# Mutating a minibinder against a DUF3830 family protein

The binder covers a surface made mostly of loops on a DUF3830 family protein from an Actinomycetes bacterium. An isoleucine and a tyrosine form a hydrophobic patch, while two arginines and exposed backbone groups offer polar partners. Every structure and binding effect described here is computed, and none has been measured at the bench.

Target sequence: MRVQDEIVFRFLDEGVAASARLLREREAPETCRVVLDALPAAGLARHGIYSGSEVYLVLPVLLAPPREHATTIVGPGDVGFLTVEKGSGYGIEENYSEVCWFYDLDATPSMPEGPIAVNVFARLYDADAFFAVCRRMRLEGAKRLEIARA

Starting binder, 63 residues: MSMKAVVHRALMEAEDQGGDHTKKEILAEAKKHDPEGTDEEIMATYDKIKAKHKGKMEFFLDD

Here is the predicted structure of the unmutated complex.
Amino acid sequence: MRVQDEIVFRFLDEGVAASARLLREREAPETCRVVLDALPAAGLARHGIYSGSEVYLVLPVLLAPPREHATTIVGPGDVGFLTVEKGSGYGIEENYSEVCWFYDLDATPSMPEGPIAVNVFARLYDADAFFAVCRRMRLEGAKRLEIARA
Amino acid sequence: MSMKAVVHRALMEAEDQGGDHTKKEILAEAKKHDPEGTDEEIMATYDKIKAKHKGKMEFFLDD
């Protein structure tokens, strides 16, 4: 059985995909492990409101890895993980977790009250066509997306 | 639900549609989630959030 080094993001209606390398050996081993165990995950990907060039997918289950490689400073291709507590005042009535990714230089993961650190656990590569779809979401709205093991 | 949560949900639902969104549109969405919220409370919260994220919420209009 192959060691799982990559995950694939697919916009299901557009037929556009990109792979990300997992940062599983040093930077974010626990985040990678818990995310891999939850894949495949599919749903409605949404563009970030406060975060600049960010797209995210809320997972159907709560995952709570420890803070690993956590940062507010991200760039194109970074894939982050975030857990949000119920009652934090951010519009969600239950605990949730999300995978988020950043497709241009003007991104800062943020909540209504300001920047928030995310666990950067993977990096997208060769993703220009995928980022173009992410960029269109500001005009076209939310899109169906799947994240799966490569 | 706190007023920040009400406004955040309204913004999220608007962003799901894509395109520009007026203050009036956001107010209407927020009232669906908090029918007892006053226009003033909702819009004050929206204005605070917009001010904090200057340059990041350009699809959410000031009018």

The binder's first helix lays H8 against target Y50 and L11 against target I49 and Y50, and its D16 forms a salt bridge with target R46. The third helix and trailing loop also meet target Y50, as well as P112 and R138. Both chains have an I49, so keep track of which is meant.

## Variant 1

L11F, D16S and F59M make the design far less likely to bind, by the model. Binder F11 still touches target I49 and Y50, but S16 trades the salt bridge to target R46 for a hydrogen bond, and M59 lets go of target R138 and L139. Either loss could matter. The starting design remains the incumbent, the best so far.

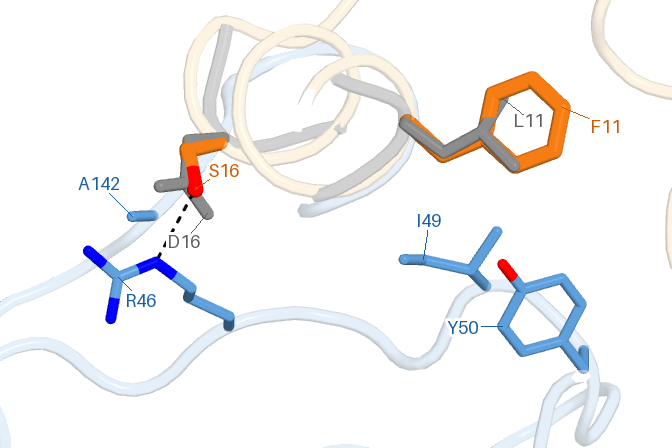
D16S and L11F near target R46, I49, Y50 and A142, with old side chains gray, new ones orange and target residues blue. Dashes in these pictures mark polar contacts in a single prediction; the text follows the consensus of the predictions, so the two can differ.

## Variant 2

E15W, Q17M and M57S are predicted to destabilize the complex severely. Binder W15 leaves target H47, S57 gives up most of methionine's contact with target I49 and Y50, and M17 stays peripheral. Tryptophan may be too bulky for its spot, and serine too small to cover the hydrophobic patch.

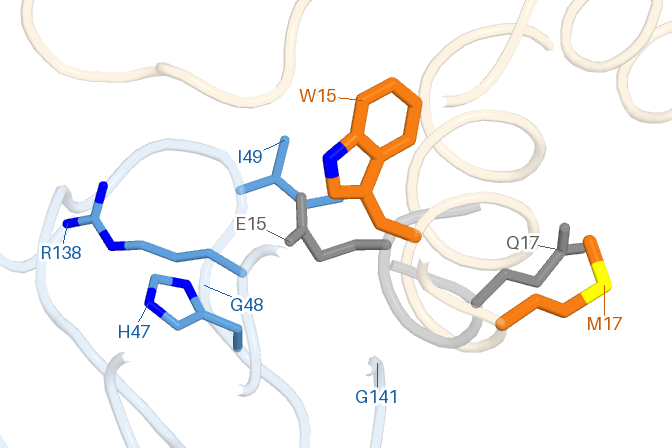
E15W and Q17M beside target H47, I49 and G141.

## Variant 3

With E15M and F59N, the model rates binding more likely. Binder M15 keeps target H47 and reaches target I49, a reasonable fit for a flexible, nonpolar chain. Binder N59 replaces ring packing with a hydrogen bond to target R138's backbone, while binder E58 gains a salt bridge to that arginine. Both mutations carry forward in the new incumbent, and their contributions cannot be separated.

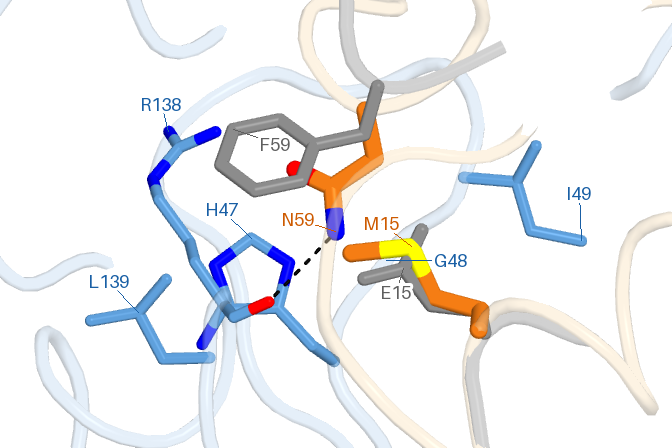
E15M and F59N with target H47, I49, R138 and L139.

## Variant 4

D16L, Q17I and M57F sharply lower the modelled likelihood of binding. No reliable bound arrangement emerges, so only the old contacts offer clues. Leucine cannot reproduce binder D16's salt bridge with target R46, which makes it one suspect.

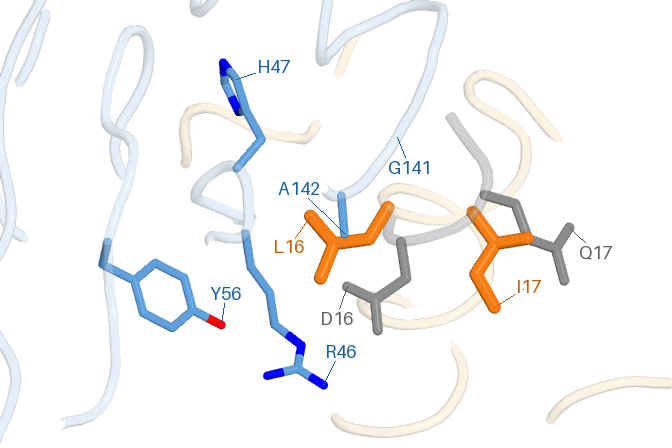
D16L and Q17I overlaid on the incumbent's pose, near target R46, G141 and A142.

## Variant 5

For M1R, H8V and K56Q, the prediction is strong destabilization, and the binder's placement becomes uncertain. Valine cannot supply binder H8's hydrogen bond to target Y50, and glutamine may miss the target D106 backbone that binder K56 reaches. Binder M1 has little contact to lose.

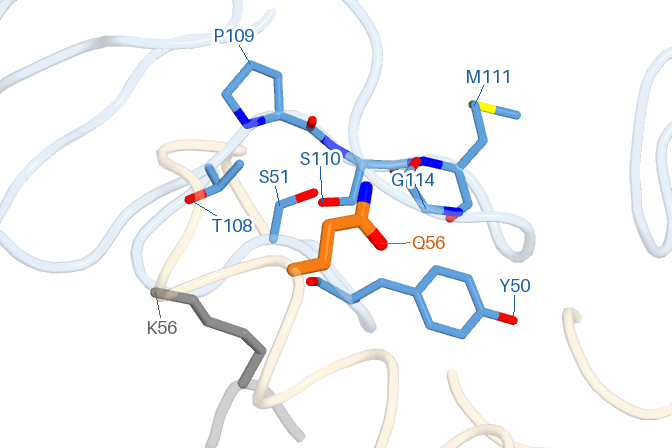
K56Q superposed on the incumbent's pose, beside target Y50, S51 and T108.

## Variant 6

A5I, M12S and F60K leave the design much less likely to bind, by the model, which cannot settle on a position for it. Isoleucine may crowd target G91 where binder A5 rests, and serine probably forfeits binder M12's packing against target R46. Binder F60 only grazes the target in the incumbent.

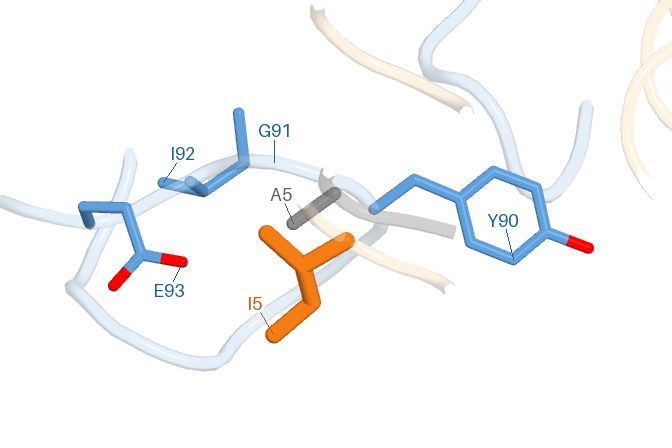
A5I placed in the incumbent's pose, next to target Y90, G91 and E93.

## Variant 7

G18Y with I49F is predicted to destabilize the complex greatly. There is no dependable structure to inspect. Binder G18 lies in a loop skimming target M137 through G141, where tyrosine might clash or distort the turn. The larger ring at binder position 49, beside target Y50, could also contribute.

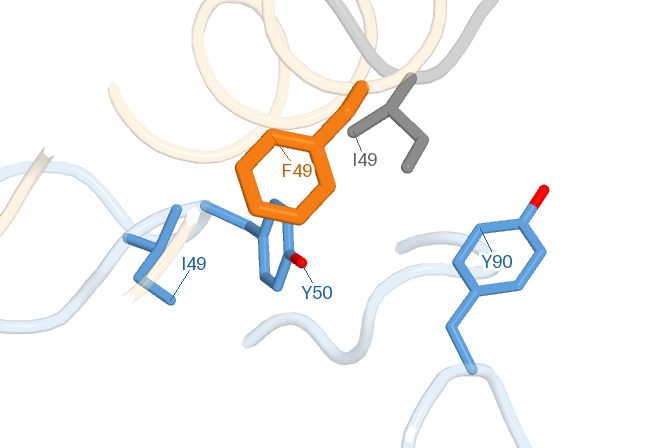
Binder I49F overlaid on the incumbent's pose, with target I49, Y50 and Y90.

## Variant 8

After K4R and D16P, modelled binding is far less likely, with no trustworthy placement. Binder K4 has no lasting contact in the incumbent, whereas D16 engages target R46 and the A142 backbone. Proline lacks both the charge and a backbone NH, and may also disrupt the first helix.

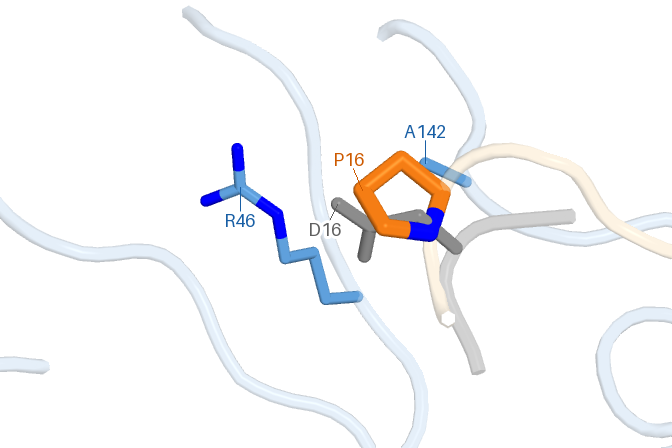
D16P with target R46 and A142.

## Variant 9

M57F and N59E bring a large predicted destabilization. Binder F57 still covers target I49 and Y50, but E59 loses the hydrogen bond to target R138's backbone, as does binder G19. Unlike asparagine, a charged glutamate side chain cannot donate a hydrogen bond, which may be part of the cost.

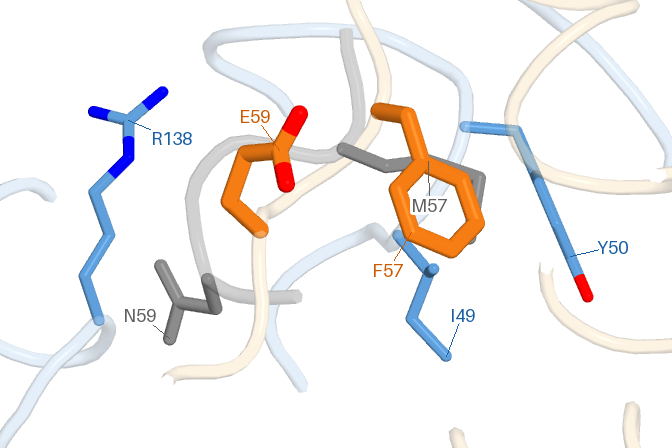
M57F and N59E near target I49, Y50 and R138.

## Variant 10

Combining K4F, D16N and H53R makes binding much less likely in the model. The binder shifts, and its F4 gains target Y90 and P112. However, binder N16 holds target R46 without a salt bridge, and binder R53 loses histidine's hydrogen bonds to the target M111 and P112 backbone. Added packing apparently does not offset these losses.

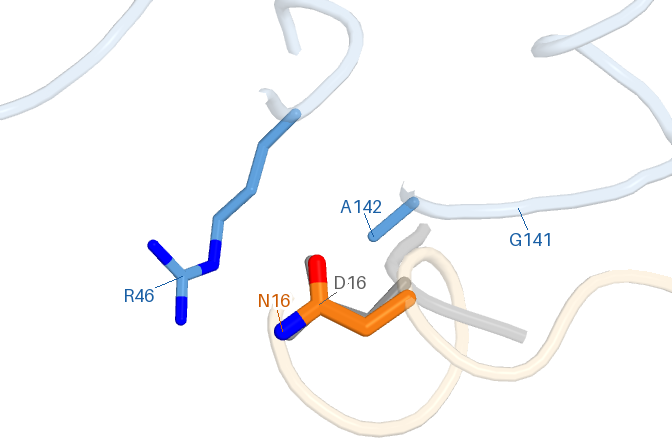
D16N beside target R46, G141 and A142.

## Variant 11

K4L and A5R leave the complex's predicted stability essentially unchanged. On the first helix, L4 meets target P112 and E113, and R5 adds a salt bridge to target E93. The new contacts bring no evident benefit, perhaps because water competes at this edge. Variant 3 stays the incumbent.

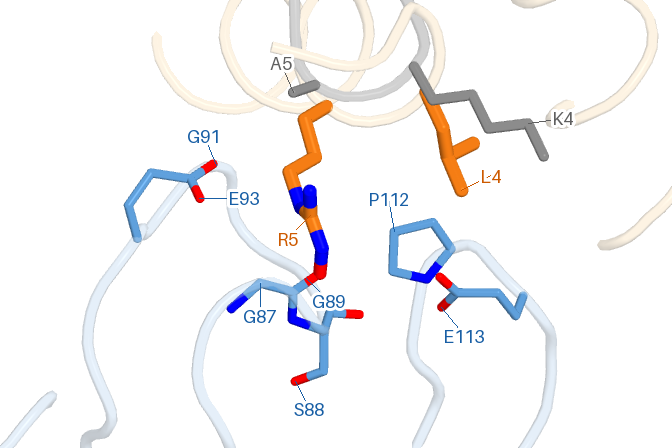
A5R and K4L with target G91, E93, P112 and E113.

## Variant 12

H8N, I49F and E58D are predicted to stabilize the complex. Binder N8 preserves the hydrogen bond to target Y50 and exchanges target Y90 and G91 for P112. On the third helix, F49 spans target Y50 and P112, both good partners for an aromatic ring. Binder D58 drops the salt bridge to target R138, so that pairing seems dispensable.

All three mutations enter the new incumbent, with no way to credit just one. Since I49F is accommodated here, G18Y becomes the likelier problem in variant 7.

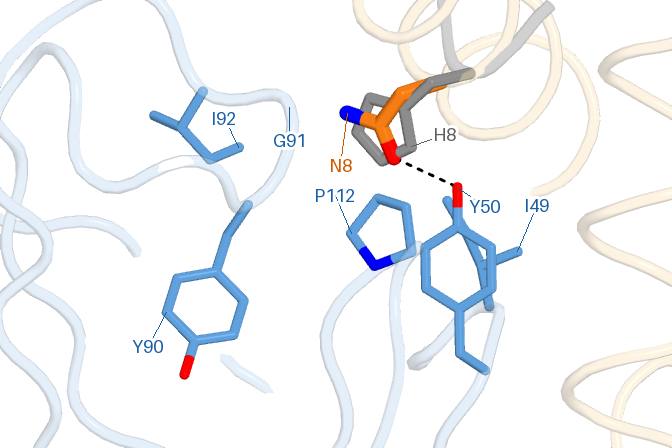
H8N among target Y50, Y90, G91 and P112.

## Variant 13

With Q17E, H53Y and K56I, the design is far less likely to bind, by the model, and cannot be placed reliably. Tyrosine may not fit where binder H53 bonds to the target M111 and P112 backbone. Isoleucine cannot make binder K56's hydrogen bond to target D106.

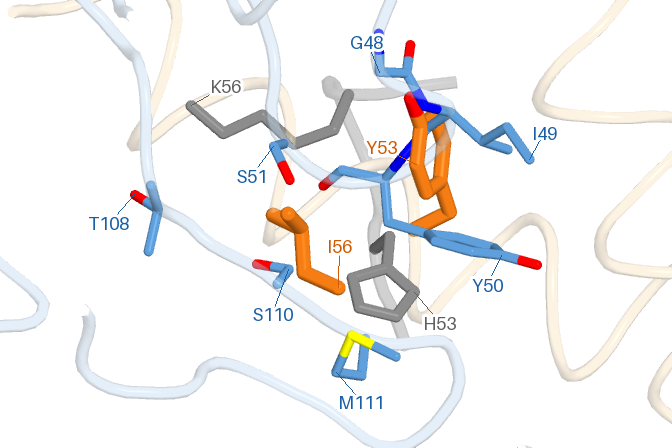
H53Y and K56I superposed on the incumbent's pose, near target Y50, S51 and M111.

## Variant 14

S2N, M57Q and N59T strongly destabilize the modelled complex. The binder moves: N2 loses target E93, Q57 leaves target I49 and Y50, and T59 touches target I49 instead of bonding to R138. As in variant 2, a polar residue at binder position 57 seems poorly suited to the hydrophobic patch.

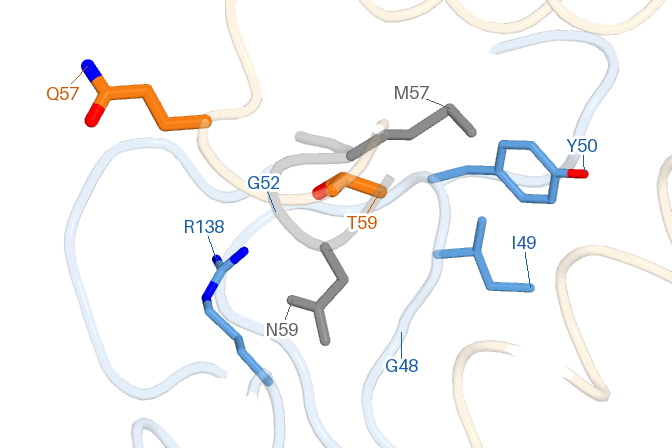
N59T and M57Q near target I49, Y50 and R138, with the old binder fitted to the new pose.

## Variant 15

N8T and K56L cut the modelled likelihood of binding steeply. In a shifted pose, binder T8 touches target Y50 without the hydrogen bond, and L56 leaves the target D106 backbone for target I49 and R138. The lost hydrogen bonds may be what keeps the binder aligned.

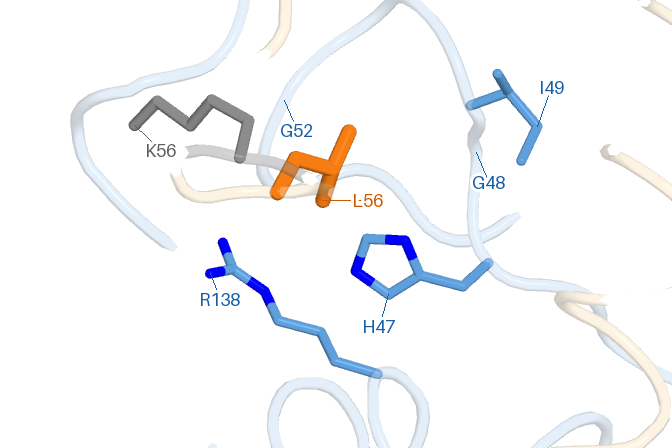
K56L near target I49, G52 and R138, with the old binder overlaid on the new pose.

## Variant 16

Q17E plus D63T is predicted to destabilize the complex heavily, leaving the bound arrangement unresolved. In the incumbent, binder Q17 only brushes target L139 through G141 and terminal D63 has no persistent partner, so the contacts do not explain this result.

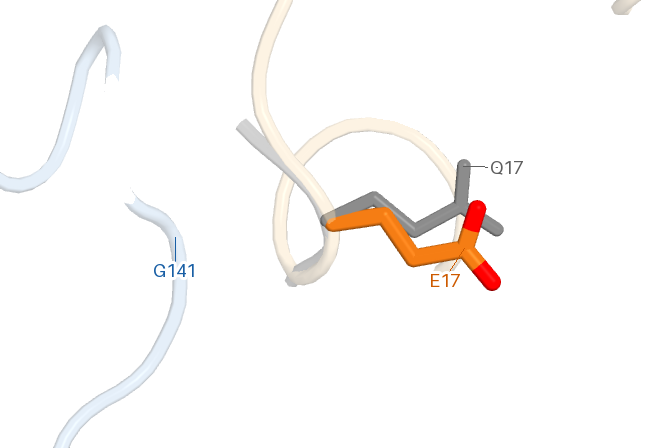
Q17E set in the incumbent's pose, beside target G141.

## Variant 17

Pairing Q17E with T45V gives a design about as likely to bind as the incumbent, by the model. Binder E17 remains peripheral, and position 45 in the third helix stays off the interface. Neither mutation is kept. The result suggests that Q17E alone does not account for variant 16.

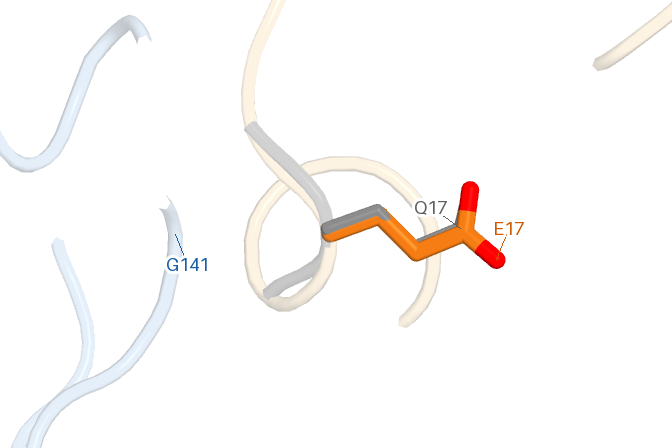
Q17E next to target G141.

## Variant 18

A5G, Q17L and K56A produce a major predicted destabilization, with no credible docked structure. Alanine cannot reach the target D106 backbone as binder K56 does. Glycine may loosen the first helix and lose binder A5's contact with target E93, while Q17 has little contact to surrender.

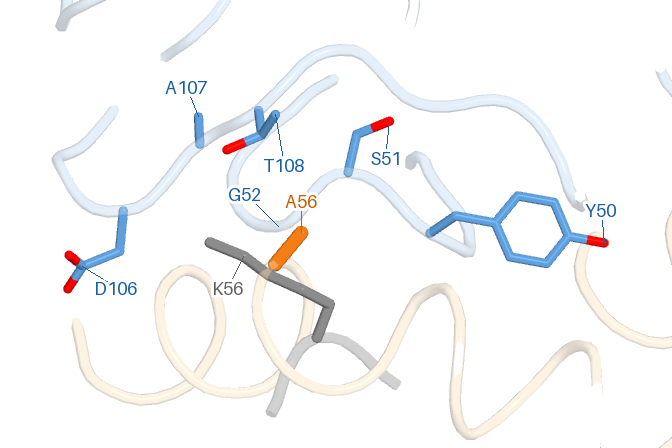
K56A overlaid on the incumbent's pose, with target S51, G52 and D106.

## What this target wants

The best design is variant 12, which carries H8N, E15M, I49F, E58D and F59N. It is more likely to bind than the start, by the model, and its interface is predicted with confidence.

Final sequence: MSMKAVVNRALMEAMDQGGDHTKKEILAEAKKHDPEGTDEEIMATYDKFKAKHKGKMDNFLDD

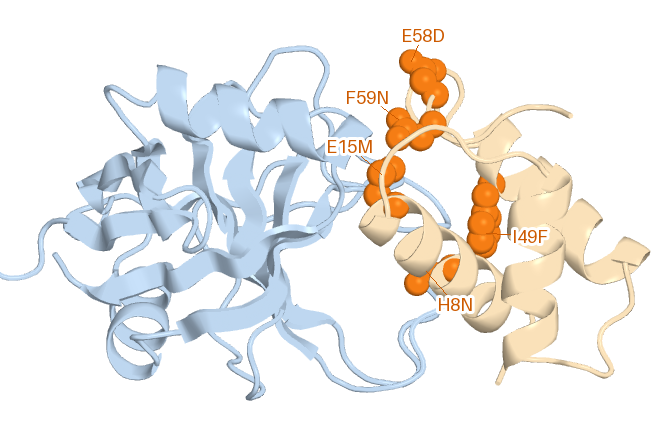
The whole final complex, with the target pale blue, the binder pale orange and side chains that differ from the start as orange spheres.

The predictions favor nonpolar cover over target I49, Y50 and P112, supplied by binder L11, M15, F49 and M57. Around it, they favor specific polar links: an acidic binder D16 for target R46, a hydrogen-bonding N8 for target Y50, and donors H53, K56 and N59 for the target backbone at M111 and P112, D106, and R138, respectively.

They argue against removing the charge at binder position 16, putting bulky rings at 15 or 18, making 57 polar, or replacing those backbone-binding donors. Extra contacts at binder positions 4 and 5 show no clear predicted gain. Every variant changes several residues, so each preference for a single position remains an inference.